The binder covers a mostly helical face of coenzyme PQQ synthesis protein D (PqqD) from Eubacteriales, along with an adjoining strand and nearby loops. This surface mixes nonpolar side chains with polar and charged ones, several of them acidic. The binder is a 119-residue nanobody, numbered sequentially along its chain rather than by an antibody scheme.

Target sequence: MKIRDGFMLHEVAGQWVIVPLGERVVEFNGIMMLTESGALLWKVLEKDVSEEELVQAVLMEYFVDAETAKRDVREFIEDIRGKGLLE

Starting nanobody: EVQLVESGGGLVQPGGSLRLSCAASGFSFRLYAMSWVRQAPGKGLEWIGRIGFDGRTRYNPSLQSLVTISRDNSKNTLYLQMNSLRAEDTATYYCARESFAFSNSLAYWGQGTTVTVSS

Predicted complex (target, then binder):
């Protein structure tokens, strides 16, 4: 799975933002704000990766419970898929 | 299951101070940004502020001088310190969890704790 082309990720005043570009400007209504955890996984998804690779990124960065991390990653995937952000 | 339980509400005199707590369970608390929101009787929701997982805060500009949000990740607890309370601060106060990915997307809410500011 991979993030769709046509978005730019910026950090502005301590806030991560996704800016749609080109044809995405018409498709998406303005900028979207990511959490710190969302920005981490967004950067990983700039390449084609599996769900398991996303879970490993969380576990390597944050030292959290593995079963809870799997649920958090699934929530992330469902949220970005529901917003039409995945290829 | 995600659970958020607010506590620390009650009756306080004008000019007083109060600290609210929000006990969190069922998710990786340290990885989520958290928010406080309030609702005065008969009014709409008013966002108070948020705290990111790294401790960075952002506040409603109209409340910025009156409130401080903090978190203790070892206790899975979110805090709201309120000072110089006024009658208009009478409200039900809610903690809410942001989605894992998106800021200000408040998917899970506590039941609230009521603060009454009165003589």
């Amino acid at each position: 799975m991979k993030i769709r082309d046509g978005f730019m990720l910026h950090e502005v005043a301590g806030q991560w933002v996704i800016v749609p570009l080109g044809e995405r400007v018409v498709e998406f209504n303005g900028i979207m704000m990511l959490t710190e955890s969302g920005a981490l996984l967004w950067k990983v998804l700039e390449k084609d990766v599996s769900e398991e690779e996303l879970v490993q990124a969380v576990l390597m960065e944050y030292f959290v419970d593995a079963e809870t991390a799997k649920r958090d990653v699934r929530e992330f995937i469902e949220d970005i898929r529901g917003k039409g952000l995945l290829e | 299951e995600v659970q958020l339980v607010e506590s620390g509400g009650g009756l306080v005199q004008p000019g007083g101070s109060l600290r609210l707590s929000c006990a969190a369970s069922g998710f990786s608390f340290r990885l989520y940004a958290m928010s406080w929101v309030r609702q005065a009787p008969g009014k709409g929701l008013e966002w108070i502020g948020r705290i990111g997982f790294d401790g960075r805060t952002r506040y409603n500009p109209s409340l910025q001088s009156l409130v401080t949000i903090s978190r203790d990740n070892s206790k899975n607890t979110l805090y709201l310190q309120m000072n110089s309370l006024r009658a208009e601060d009478t409200a039900t106060y809610y903690c809410a969890r942001e989605s894992f990915a998106f800021s200000n997307s408040l998917a899970y809410w506590g039941q609230g704790t009521t603060v009454t500011v009165s003589s």

All structures here are predictions, and each binding call is computed from them, not measured.

Design 1 combines R56Y in CDR2 with R97S, S99R and S103R in CDR3. At the start, binder Arg56 grazes target Glu11 and Gly14, Arg97 forms a salt bridge with target Glu75, and Ser99 hydrogen-bonds to target Asp79. Binder Ser103 bonds to the target's Gln15 and its backbone from Met33 to Thr35. The predicted outcome is a less stable complex, so the starting design remains the running best. No reliable pose emerges. Losing the salt bridge and crowding the strand are plausible causes, but the substitutions cannot be separated.

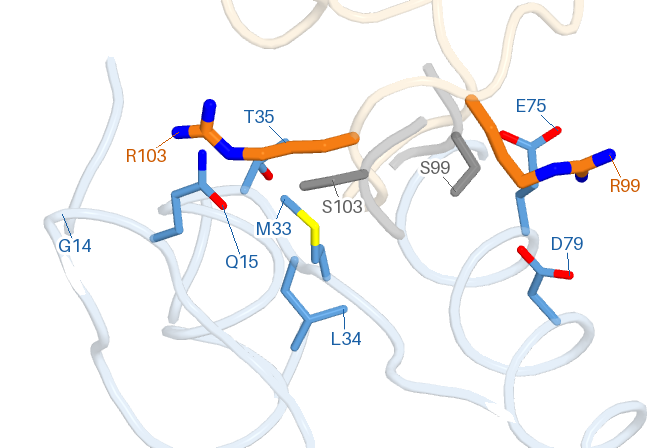
S103R and S99R near target Gln15, Met33, Glu75 and Asp79, with old side chains gray, new ones orange and target residues blue. Throughout, dashed lines are the polar contacts of just the one model drawn; the text goes by what most predictions agree on, which may be fewer bonds.

Design 2 makes F100H. Binder Phe100, in CDR3, rests against target Ser37, Leu41, Asp72 and Phe76, and its backbone bonds to target Thr35. The substitution is flagged for a predicted loss of affinity and is dropped. The model cannot place this binder with confidence. Histidine may be too polar for a partly nonpolar site.

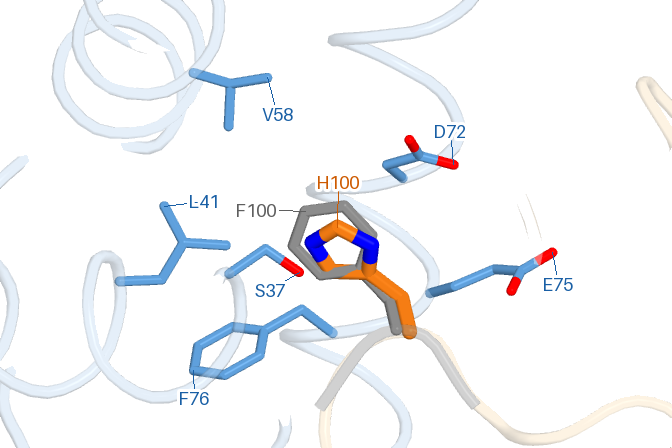
F100H among target Ser37, Leu41, Asp72 and Phe76.

Design 3 makes F100L, replacing the same ring with an aliphatic side chain. For binding to the target, this is predicted to be beneficial, and it becomes the running best. Binder Leu100 gives up target Leu41, keeps its other partners and adds a backbone hydrogen bond with target Gly38. In CDR1, Ser28 and Leu31 gain contact with target Val64 and Val58 respectively, although binder Ala101 and Phe102 lose some contact. Leucine probably lets the loop settle differently while keeping the site nonpolar.

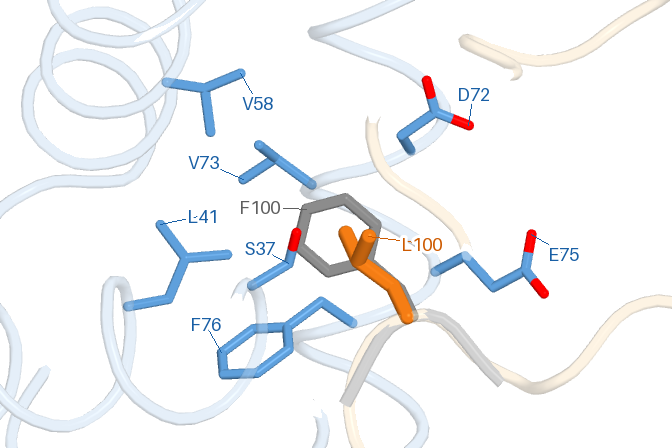
F100L with target Ser37, Leu41, Val58, Asp72 and Phe76.

Design 4 pairs S28R and L31I in CDR1. Binder Ser28 touches target Val64 and bonds to target Asp72 through both side chain and backbone. Binder Leu31 lies against target Val58, Tyr62 and Val64, with a backbone bond to target Ser37. According to the structural model, the pair sharply decreases binding, and it is discarded. With no dependable pose, the cause is uncertain, but arginine may not fit where serine bonds at close range.

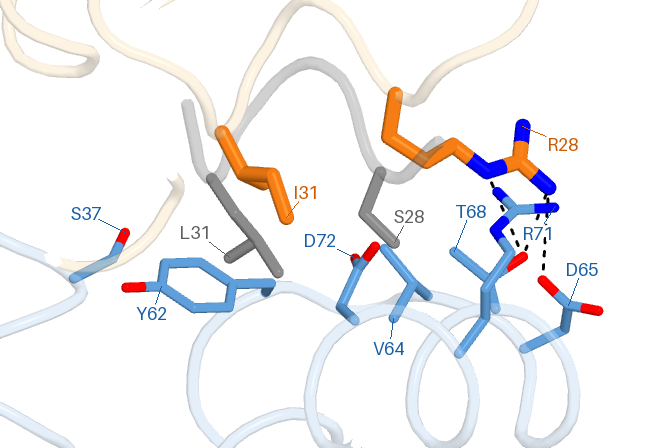
L31I and S28R near target Ser37, Tyr62, Val64 and Asp72.

Design 5 makes S103A. In the running best, binder Ser103 sits against target Met33, pairs with it backbone to backbone, and bonds to the backbone of target Leu34. The computed binding call is about unchanged, and the running best stands. Alanine loses the Leu34 bond but retains the Met33 contacts, which suggests that the hydroxyl is dispensable.

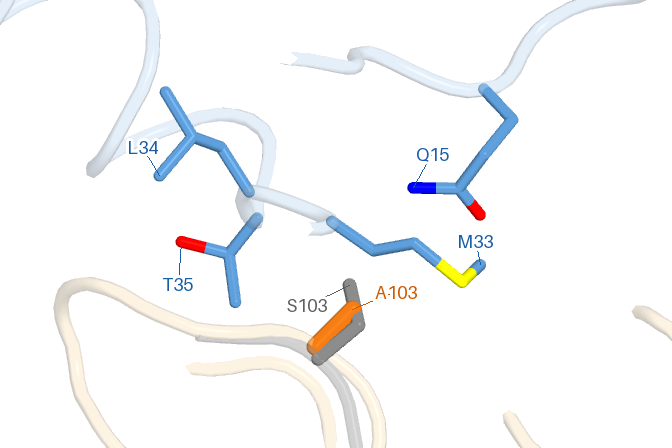
S103A beside target Gln15, Met33, Leu34 and Thr35.

Design 6 makes L31I alone, reshaping the side chain that meets target Val58, Tyr62 and Val64. The modelled outcome is a complex of much the same stability, and the substitution is not kept. Binder Ile31 holds target Tyr62 and the Ser37 bond but leaves the valines, while binder Phe102 regains target Met32. This tolerance points to S28R as the likely problem in design 4.

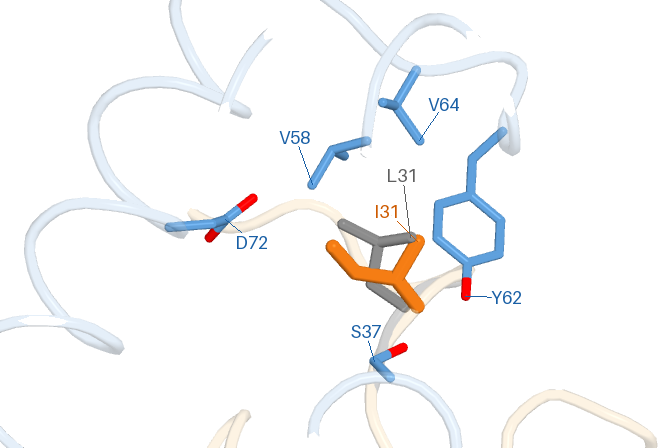
L31I with target Ser37, Val58, Tyr62 and Val64.

Design 7 combines D54G and L100F. Binder Asp54, in CDR2, sits near the like charge of target Glu36, while Leu100 touches target Ser37, Asp72 and Phe76 and bonds to target Gly38. The prediction flags a large affinity loss, so neither is adopted. Binder Gly54 has no lasting contact, and Phe100 recovers target Leu41 but loses the Gly38 bond. Undoing F100L probably explains part of the loss, and a more flexible CDR2 may add to it.

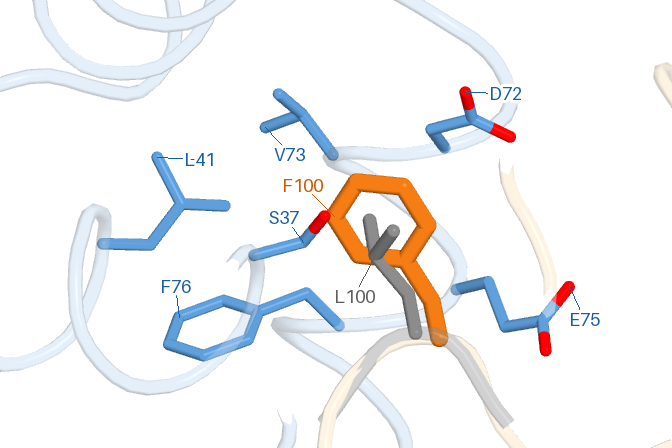
L100F among target Ser37, Leu41, Asp72 and Phe76.

Design 8 combines S103A and S105E. Binder Ser103 lies along target Met33 and Leu34, whereas Ser105, further along CDR3, has no consistent partner. The pair is predicted to benefit binding and joins F100L in the running best. Binder Glu105 forms a salt bridge with target Lys83 and Ala103 keeps its backbone pairing, though Leu100 slips off target Phe76. Since S103A alone makes little difference, the new charge pair is the likely source of the gain.

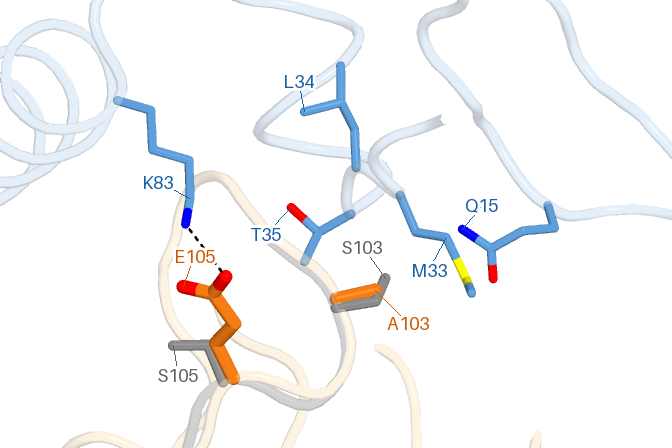
S103A and S105E near target Met33, Leu34 and Lys83.

Design 9 makes S28G, L31I, R58E and S99N. Binder Ser28 and Ser99 bond to target Asp72 and Asp79 respectively, Leu31 covers the patch around target Tyr62, and Arg58 in CDR2 brushes target Gln15. In the structural model, binding falls steeply, and the set is dropped. Binder Gly28 retains only its backbone bond, Ile31 touches target Tyr62 and Asp72, and Glu58 and Asn99 keep the old partners. Binder Leu100 loses its bond to target Gly38. Removing the Ser28 hydroxyl is one plausible cause, but S99N could also disturb CDR3.

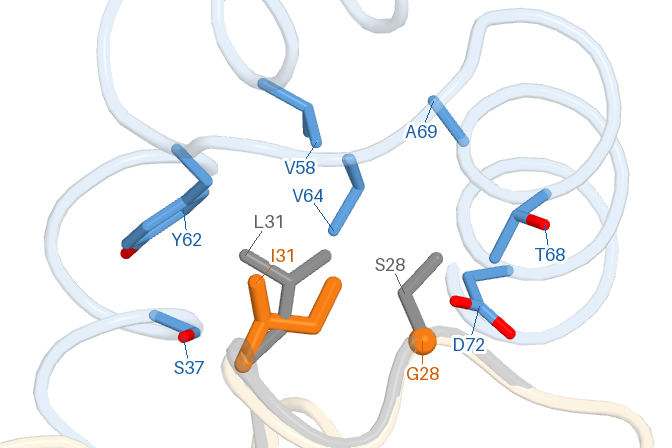
L31I and S28G near target Val58, Tyr62, Val64 and Asp72.

Design 10 makes R30G, D54Q, L100F and A103D. Binder Arg30, in CDR1, leans on target Tyr62 and Val64, and Asp54 faces target Glu36. Binder Leu100 meets target Ser37 and Asp72, and Ala103 meets target Met33. The computed call is much weaker binding than the running best, which stays. Binder Gln54 and Asp103 add hydrogen bonds to target Glu36 and Gln15, but Gly30 loses contact and Phe100 again lacks the bond to target Gly38. The new polar bonds apparently do not repay these losses.

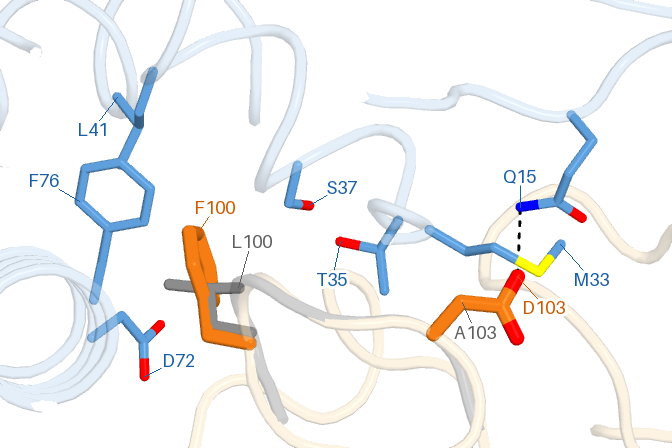
L100F and A103D with target Gln15, Met33, Leu41 and Phe76.

Design 11 pairs R58N and L100V. Binder Arg58 only skims target Gln15, while Leu100 engages target Thr35, Ser37, Gly38 and Asp72. The predicted outcome is a strongly destabilized complex, and the pair is set aside. Binder Asn58 has no stable contact. Binder Val100 shifts toward target Glu75, Phe76 and Asp79, and binder Ser28 and Arg30 come away from target Val64. Valine, shorter and branched next to the backbone, probably seats the loop differently, although it is not tested alone.

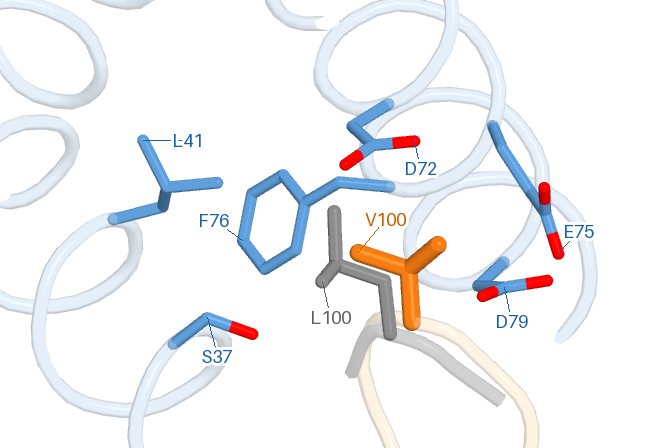
L100V among target Ser37, Asp72, Glu75, Phe76 and Asp79.

Design 12 makes R30D, G55F, L100F and E105A. Binder Arg30 touches target Tyr62 and Val64, Gly55 in CDR2 has no regular partner, Leu100 sits by target Ser37 and Asp72, and Glu105 pairs with target Lys83. The flag here is a large predicted drop in affinity, and nothing carries forward. The pose is too uncertain to read. Restoring phenylalanine and removing the salt bridge both undo earlier gains, so both may contribute.

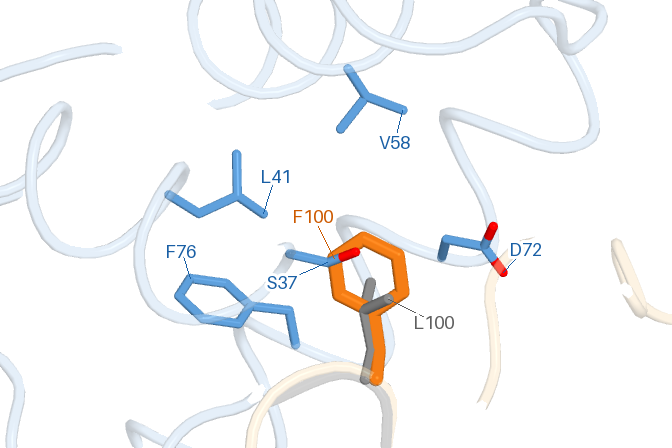
L100F near target Ser37, Leu41, Val58, Asp72 and Phe76.

Design 13 makes L31S, S99L, L100H and A101F. Binder Leu31 covers the target's Tyr62 patch and Ser99 bonds to target Asp79. Binder Leu100 and Ala101 pair with the backbone of target Gly38 and Thr35, and the alanine also touches target Phe76. For binding, the set is expected to be very harmful, and it is discarded. No trustworthy pose is found. Lost nonpolar contact, a lost hydrogen bond and crowding at binder position 101 are all candidate causes.

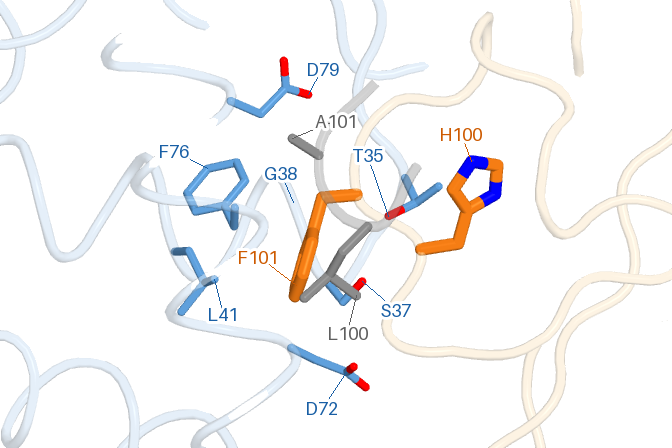
A101F and L100H with target Thr35, Gly38, Phe76 and Asp79.

Design 14 makes F102Q. Binder Phe102, in CDR3, nestles among target Leu34, Asp79, Ile80, Lys83 and Leu85. According to the model, binding decreases greatly, so phenylalanine stays. Glutamine abandons those partners and touches only target Met32, while binder Ser99 and Leu100 lose their bonds to target Asp79 and Gly38. The ring appears to anchor the loop in a largely hydrophobic pocket that an amide suits poorly.

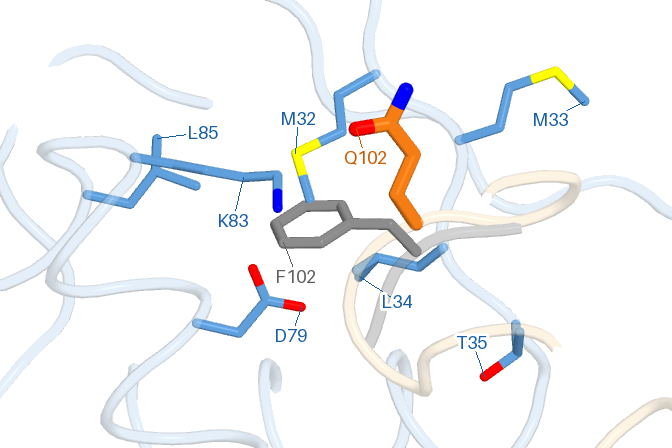
F102Q with target Met32, Leu34, Asp79, Lys83 and Leu85.

Design 15 combines L31I with G52E, D54N and R58E in CDR2. Binder Leu31 touches target Val58, Tyr62 and Val64, Gly52 has no persistent contact, Asp54 lies near target Glu36, and Arg58 grazes target Gln15. The computed binding call is improved, and all four enter the running best. Binder Glu52 lies against target Thr35 and Glu36 and bonds to the latter's backbone, while Asn54 removes a like charge. Binder Ile31 meets target Tyr62 and Asp72, and Glu58 stays peripheral. Elsewhere, binder Arg56 bonds to the backbone of target Gly14, and Leu100 regains target Phe76. Filling space and easing repulsion are plausible reasons, but neither is isolated.

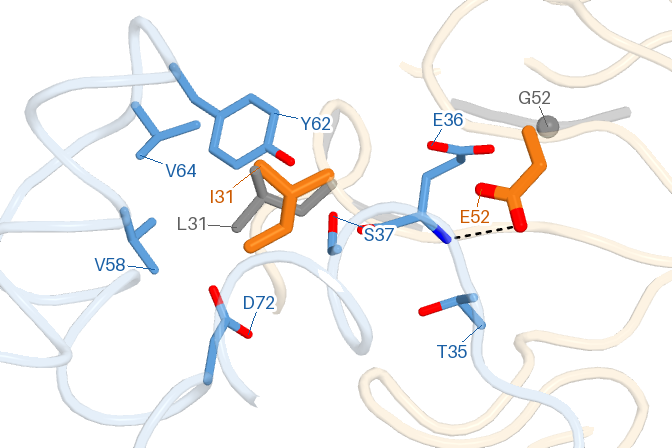
L31I and G52E near target Thr35, Glu36, Tyr62 and Asp72.

Design 16 makes F53I. Binder Phe53, in CDR2, rests on target Glu36 and Tyr62. The predicted outcome is a more stable complex, and the substitution is kept. Isoleucine has the same partners, and binder Ala101 recovers a backbone bond to target Thr35. The local contacts do not explain the gain, though a smaller side chain may let the neighbouring loop seat better.

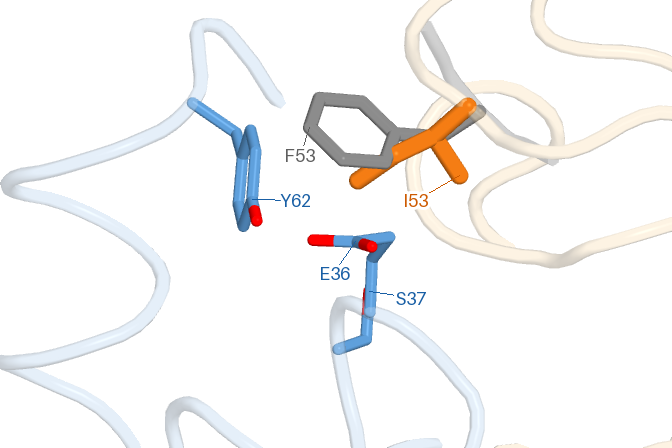
F53I beside target Glu36, Ser37 and Tyr62.

Design 16 is the best overall, carrying L31I, G52E, F53I, D54N, R58E, F100L, S103A and S105E. It is predicted to bind far better than the start, and its interface is modelled with confidence.

Final nanobody: EVQLVESGGGLVQPGGSLRLSCAASGFSFRIYAMSWVRQAPGKGLEWIGRIEINGRTEYNPSLQSLVTISRDNSKNTLYLQMNSLRAEDTATYYCARESLAFANELAYWGQGTTVTVSS

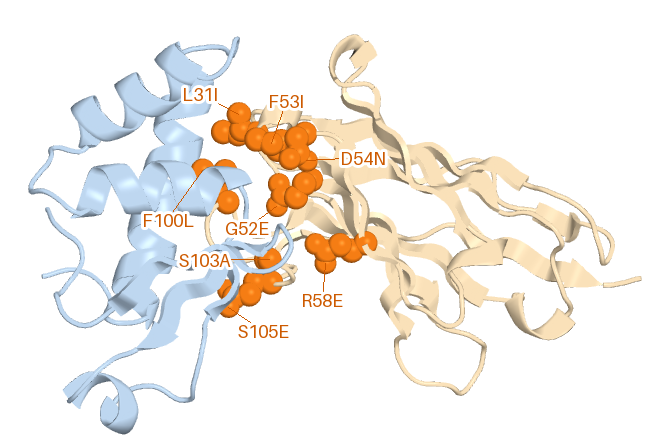
The whole final complex, with the target pale blue, the binder pale orange and side chains that differ from the start as orange spheres.

Against this target, the predictions favor a CDR3 that combines nonpolar side chains with backbone hydrogen bonds. Binder Phe102 fills the pocket formed by target Leu34, Ile80 and Leu85, and leucine is the best residue tried at binder position 100. Small residues at 101 and 103 suit the backbone pairing with target Thr35 and Met33. Around this core, the models favor glutamate at 105 opposite target Lys83, and they retain binder Arg97 and Ser99 opposite target Glu75 and Asp79.

In CDR1, the favored designs keep Ser28 and Tyr32 bonded to target Asp72, Arg30 against target Val64, and either leucine or isoleucine at 31 against target Tyr62. In CDR2, isoleucine is preferred to phenylalanine at 53. Binder Glu52 and Asn54 are supported only as part of a group, and in the final model Arg56 forms a salt bridge with target Glu36. The predictions argue most directly against glutamine at binder position 102 and histidine or phenylalanine at 100. With less certainty, they also discourage valine at 100, bulk at 101, and replacing Ser28 or Arg30.